# Nanobody design against a PadR family regulator

A tyrosine on a helix, set among charged and polar neighbours, marked the binding site on this PadR family transcriptional regulator from a Cytophagales bacterium. The site continued across adjoining strands and a glycine-rich loop.

Target sequence: MSRRYQIGEFEEIIMLTVGILNTEAYGVAIKKEIEERLGRHVSMGALHTGLYRLEERGFLTSRLGEASNKRGGKPKRFFSVTAKGQEELKQVMDHRTALWRSIPNGVFQVIPTDL

Starting nanobody: QVQLVESGGGLVQAGGSLRLSCAASGFTGRMDWAHWYRQAPGKEREWVAAIIILNGDTHYADSVKGRFTISRDNAKNTVYLQMNSLKPEDTAVYYCNVEELIPDSDIPDYWGQGTQVTVSA

A model of the two together, with the target as the first chain:
């Protein structure tokens, strides 16, 4: 029952990217990091929806921090992966890694099957 | 139609208090976070305070820390600014700004028409 609402692939990428950015995970930075690392376009709308849903479900948390912008010093909203989110990510990554490592040696002739 | 209606402004002597309200209505989605801004005559609009609606976290401009408190009442879709120990330099038009989260859309933001706060010596 507790795993009925598993996170999707995009939500996994968001949470991983928040972790990579550590204390600097705000919206524009998260978008930029995803696009640079994965070569994948991410709209701010899709990102904001993903961040909100992950926070509402307790996988992320957010805080307001220091930082000025052109609009008179509006703070940035920073995100962090919660303990619940870290556990969910680990389970998803462990499952995928186990499947990848179960591919017999030599089946993927061009790509190594070890991680 | 999204509407933000500010109220609670007025004339007050230095050292006094005012409580501003921003009543929000007409959202398709929900309020994501809310801000108060102010603009004094001849100056650029400046950010004053913000609150994350979901978790209640707040942040303040240095010029108002310890004197102003932003809060919200989610049942009423209303955001407040409690202003204590007011100074003549707090004189400005105060604006409510609210960002709406609509699933799978950009986050539009909305502005109220403003409420005048005048602090006399």
């Amino acid at each position: 029952m507790s795993r009925r609402y598993q996170i999707g692939e995009f939500e996994e990428i968001i949470m991983l990217t928040v972790g990579i950015l550590n204390t600097e995970a705000y919206g524009v930075a998260i978008k930029k990091e995803i696009e640079e690392r994965l070569g994948r376009h991410v709209s701010m709308g899709a990102l904001h929806t993903g961040l909100y849903r992950l926070e509402e479900r307790g996988f992320l948390t957010s805080r307001l921090g220091e930082a000025s912008n052109k609009r008179g010093g509006k703070p940035k909203r920073f995100f962090s992966v919660t303990a619940k989110g870290q556990e969910e990510l680990k389970q998803v990554m462990d499952h995928r890694t186990a499947l990848w490592r179960s591919i017999p040696n030599g089946v993927f002739q061009v790509i190594p099957t070890d991680l | 139609q999204v509407q933000l209606v500010e109220s609670g402004g007025g004339l007050v002597q230095a050292g006094g208090s005012l409580r501003l309200s921003c009543a929000a209505s007409g959202f398709t989605g929900r309020m994501d976070w809310a801000h108060w801004y102010r603009q004094a005559p001849g100056k650029e609009r400046e950010w004053v305070a913000a609150i994350i609606i979901l978790n209640g976290d707040t942040h303040y401009a240095d010029s108002v820390k310890g004197r102003f408190t932003i809060s919200r009442d989610n049942a009423k879709n209303t955001v407040y600014l409690q202003m204590n120990s007011l100074k003549p330099e707090d004189t400005a038009v105060y604006y409510c700004n609210v960002e709406e989260l609509i699933p799978d859309s950009d986050i539009p933001d909305y502005w109220g028409q403003g409420t005048q706060v005048t602090v006399s010596a």

Every structure and binding outcome here was predicted, and nothing was measured. Residues are numbered sequentially along each chain, not by an antibody scheme. Each variant was made from, and compared with, the best design so far, called the template.

## I52D

The CDR2 mutation I52D was predicted to bind far worse than the template. The isoleucine had rested against target S62, R63, L64 and R77, and the variant had no reliable pose. A charged group probably suited this close-packed spot poorly, even beside arginines.

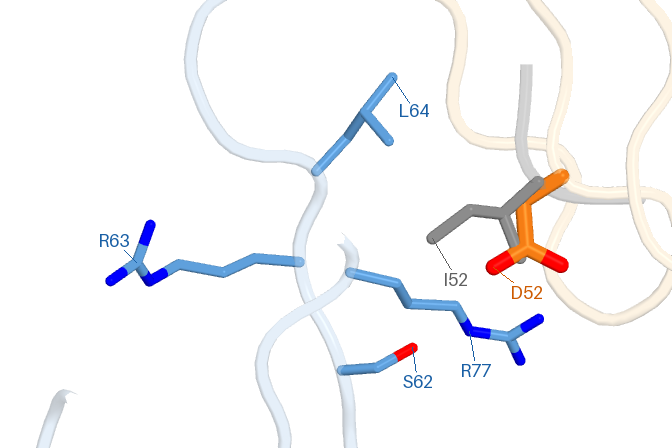
I52D beside target S62, R63, L64 and R77, with the old side chain gray, the new one orange and the target's residues blue. In every panel, a dashed line is a polar contact in that particular model; the description keeps to bonds found in a majority of the models.

## H59S

H59S, in CDR2, was predicted to boost affinity greatly and became the template. Histidine had lain against target L64 and P75. Serine kept L64 and hydrogen-bonded to the G65 backbone, while binder W47, N55 and D57 gained contacts with target A67, S62 and R63, respectively. The smaller side chain may have let the surfaces settle closer.

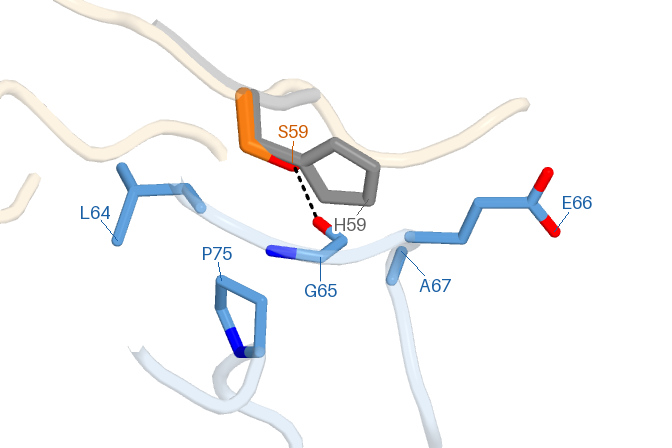
H59S with target L64, G65 and P75.

## L101Y

With L101Y in CDR3, predicted binding improved, and the mutation was carried forward. Tyrosine kept leucine's packing on target H48 and Y52 and added a hydrogen bond to R53, plausibly suiting this partly aromatic, partly polar surface. Binder D32 gained contacts with H48 and Y52, although binder R30 lost Y52 and N55 lost its new bond to target S62.

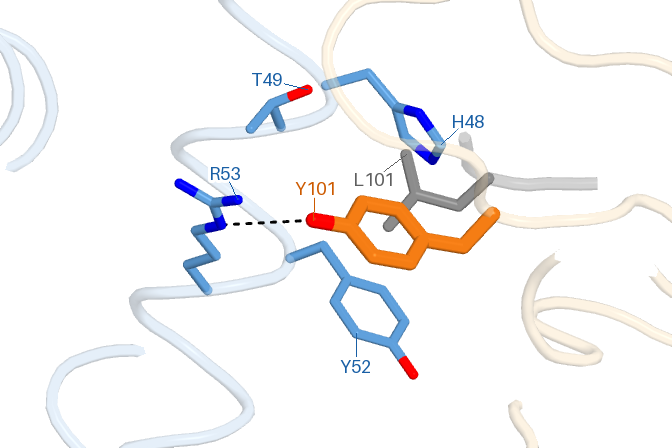
L101Y with target H48, Y52 and R53.

## I52A and S59A

The I52A and S59A pair fell far below the template in predicted binding. No dependable pose emerged. The alanines removed both the bulk facing target S62, R63, L64 and R77 and the hydroxyl near G65, so the loss could not be assigned to either alone.

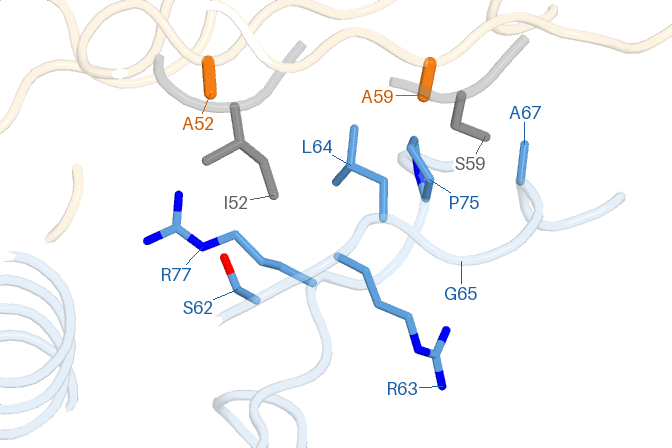
I52A and S59A with target S62, R63, L64, G65 and R77.

## D104Y

D104Y, in CDR3, probably left affinity unchanged in the model and was not kept. The backbone hydrogen bond to target T49 persisted, and tyrosine added packing on T49 and R53 and a hydrogen bond to R53. These extra contacts brought no evident benefit.

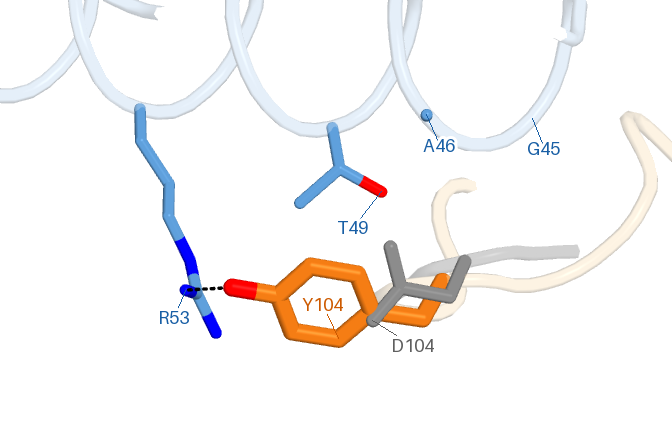
D104Y with target T49 and R53.

## S105T

S105T, also in CDR3, made no real difference to predicted binding, so the template stood. Serine had only grazed target G45, and threonine grazed G45 and T49, consistent with a peripheral position.

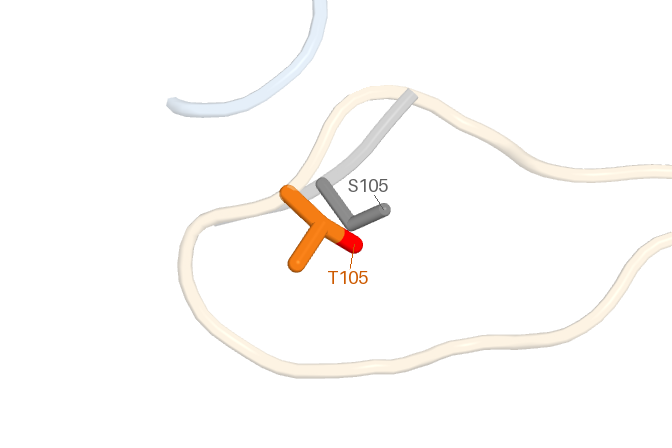
S105T, with no target residue close enough to be drawn.

## L54R and S105D

Together, L54R and S105D underperformed the template in the prediction. In CDR2, leucine had packed against target Y52 and E55. Arginine instead hydrogen-bonded to Y52 and lay against E55 and E56, while binder N55 lost its bond to E55. D105 remained at the fringe. The CDR2 rearrangement seemed the likelier cause, but neither mutation was tested alone.

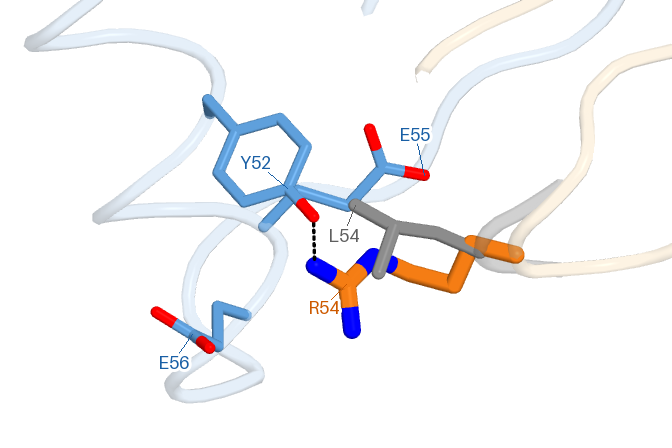
L54R with target Y52, E55 and E56.

## P103E

Modelled affinity stayed about the same with P103E in CDR3, which was not adopted. Proline had scarcely reached target T49 and R53, whereas glutamate packed against R53 and formed a salt bridge with it. Competition from water may have limited that bridge's value.

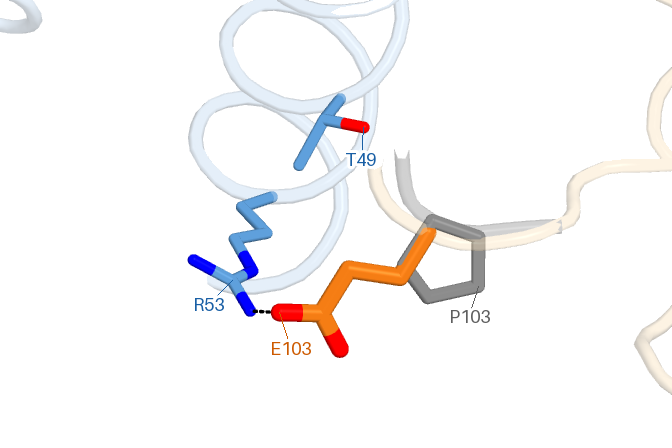
P103E with target T49 and R53.

## N55Y

N55Y, in CDR2, brought a large loss of predicted binding. Asparagine had hydrogen-bonded to target E55 and the S62 backbone, and tyrosine engaged only E55. Binder D32, L54 and D57 also lost contacts with target H48, Y52 and R63, respectively, suggesting that the ring disturbed the wider fit.

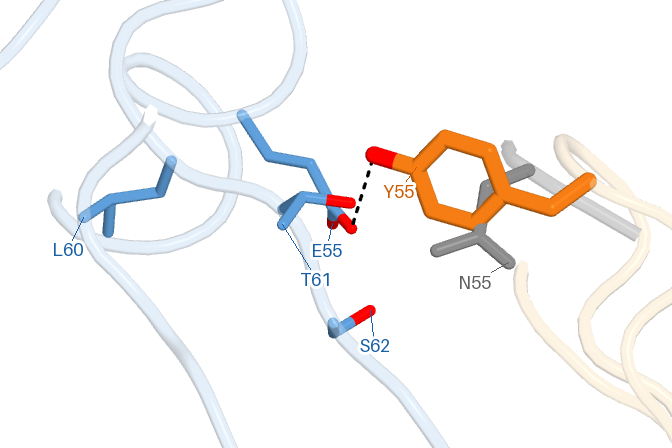
N55Y with target E55 and S62.

## S59V

The S59V variant was predicted to bind less well than the template. Valine packed against target L64 and P75, as the original histidine had, but lacked serine's bond to the G65 backbone. Binder D57 also lost target R63. The comparison suggested that a small hydrogen-bonding group mattered more here than nonpolar bulk.

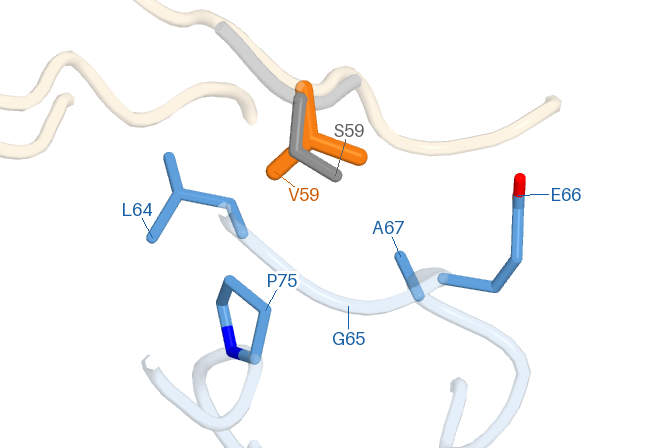
S59V with target L64, G65 and P75.

## I52D on the updated template

I52D, now alongside S59 and Y101, again lowered predicted affinity sharply. The variant could not be placed with confidence, so the gains elsewhere apparently did not make up for isoleucine's packing against target S62, R63, L64 and R77.

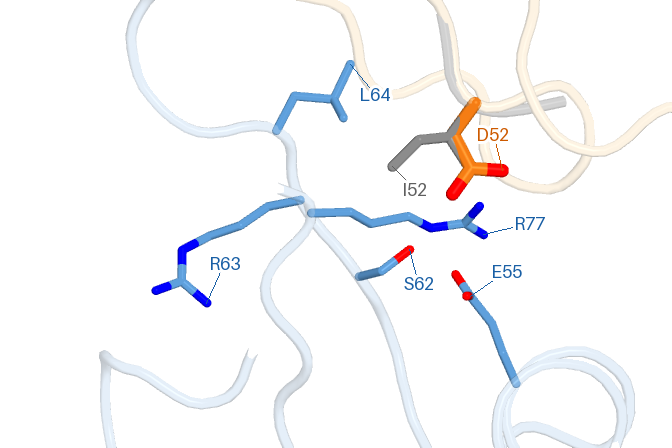
I52D laid onto the earlier design's pose, with target S62, R63, L64 and R77.

## N55H and T58Y

Combining N55H and T58Y in CDR2 weakened predicted binding. Histidine kept the bonds to target E55 and the S62 backbone and added another to S62, while position 58 only brushed target L64 before and after. Binder L54 lost its packing on target Y52, which may have contributed, but the two mutations were not separated.

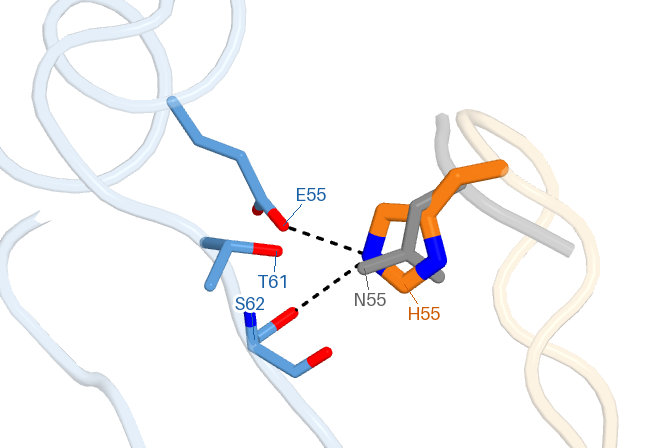
N55H with target E55, T61 and S62.

## P103E and D104Y

P103E and D104Y together performed like the template in the prediction and were not kept. Glutamate formed a salt bridge with target R53, while tyrosine hydrogen-bonded to R53, packed on T49 and preserved the backbone bond to T49. As with each mutation alone, added contacts here gave no advantage.

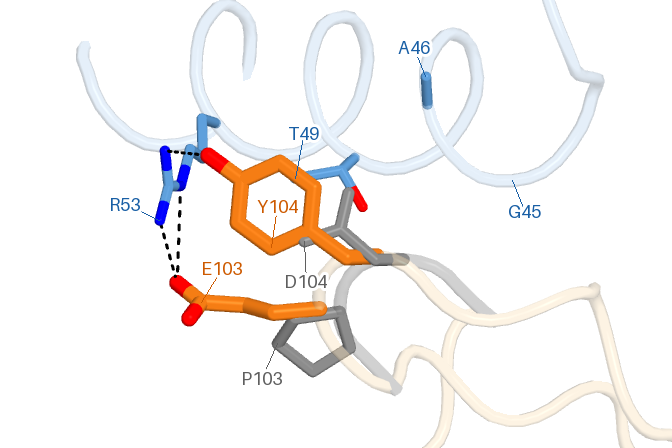
P103E and D104Y with target T49 and R53.

## N55V

N55V was predicted to reduce affinity greatly. Valine rested on target E55 but made neither of asparagine's hydrogen bonds, and binder L54 traded target Y52 for E56. Every variant at position 55 had lost that Y52 contact, hinting that asparagine supported the seating of CDR2 through shape as well as bonding.

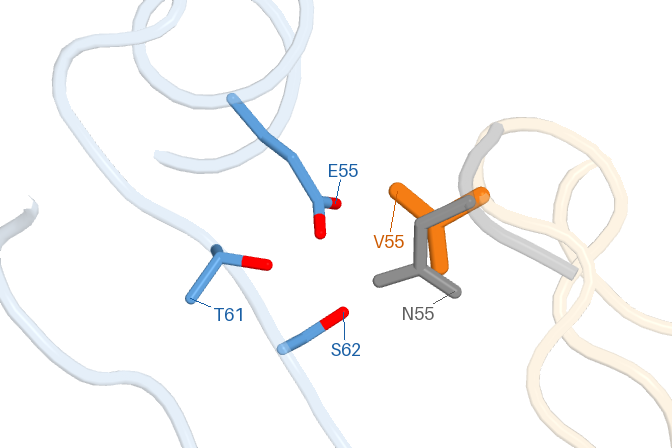
N55V with target E55 and S62.

## D32F

With D32F in CDR1, predicted binding dropped steeply. Phenylalanine packed against target Y52 and R77 but gave up aspartate's salt bridge to R77 and hydrogen bond to H48. Binder L54 and Y101 also lost target Y52 and H48, respectively. Nonpolar packing apparently could not replace the carboxylate.

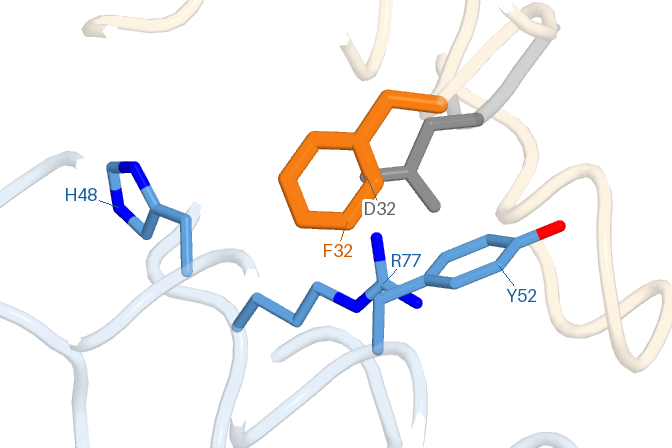
D32F with target H48, Y52 and R77.

## D104S

D104S matched the template in predicted binding and was not retained. The bond to target T49 survived, as it had with tyrosine. It came from the binder's backbone, which probably explained the tolerance for such different side chains.

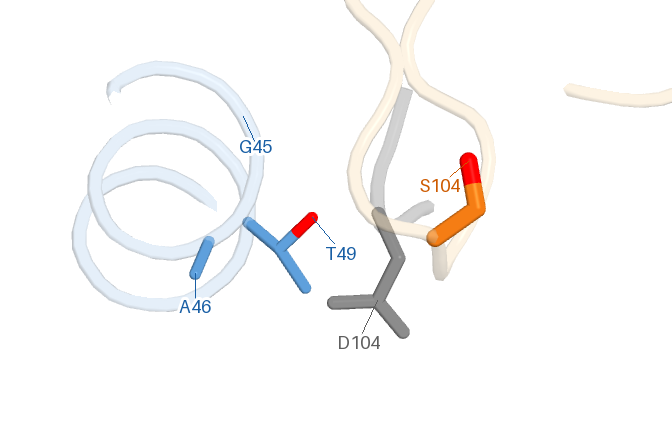
D104S with target G45, A46 and T49.

## W33V and S105T

W33V with S105T raised predicted affinity, and the pair became the template. In CDR1, tryptophan had packed against target L64 and K74, whereas valine only skimmed R77. T105 stayed marginal, near target G45 and H48. Since S105T alone had been neutral, W33V was the likelier source of the gain, though it was never tested singly. The contacts did not explain the improvement.

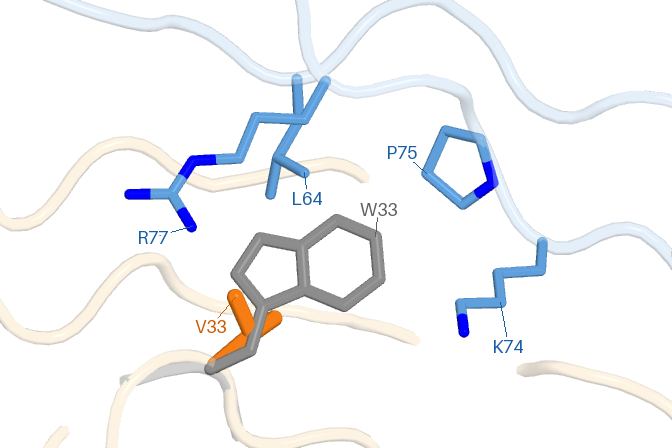
W33V with target L64, K74, P75 and R77.

## The resulting design

The best design carried W33V, H59S, L101Y and S105T. It was predicted to bind far better than the starting nanobody, with a confidently modelled interface.

Final sequence: QVQLVESGGGLVQAGGSLRLSCAASGFTGRMDVAHWYRQAPGKEREWVAAIIILNGDTSYADSVKGRFTISRDNAKNTVYLQMNSLKPEDTAVYYCNVEEYIPDTDIPDYWGQGTQVTVSA

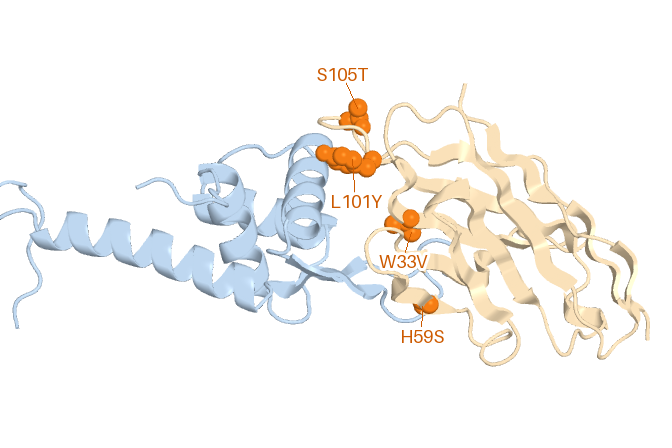
The final complex, with the target pale blue, the binder pale orange and the side chains that differ from the start as orange spheres.

## What the target wants from a binder

The predictions favored a closely fitted CDR2: nonpolar I52 against target S62, R63, L64 and R77, compact polar N55 linking target E55 to the S62 backbone, and small S59 bonding to the G65 backbone. Along the helix, they favored acidic D32 between target H48 and R77, and aromatic Y101 on H48 and Y52. Y101's bond to target R53 was absent from the final model. Less certainly, they preferred leucine at binder position 54 and valine over tryptophan at 33.

Several unmutated binder residues also carried the interface. W47 lay along the target's G72 to P75 loop, E99 paired with target K74, and R30 engaged target Y52 and E56.

The predictions argued against aspartate at binder position 52, tyrosine or valine at 55, histidine or valine at 59, and phenylalanine at 32. Positions 103 to 105 tolerated several substitutions, but extra contacts from them to target T49 and R53 gave no predicted gain.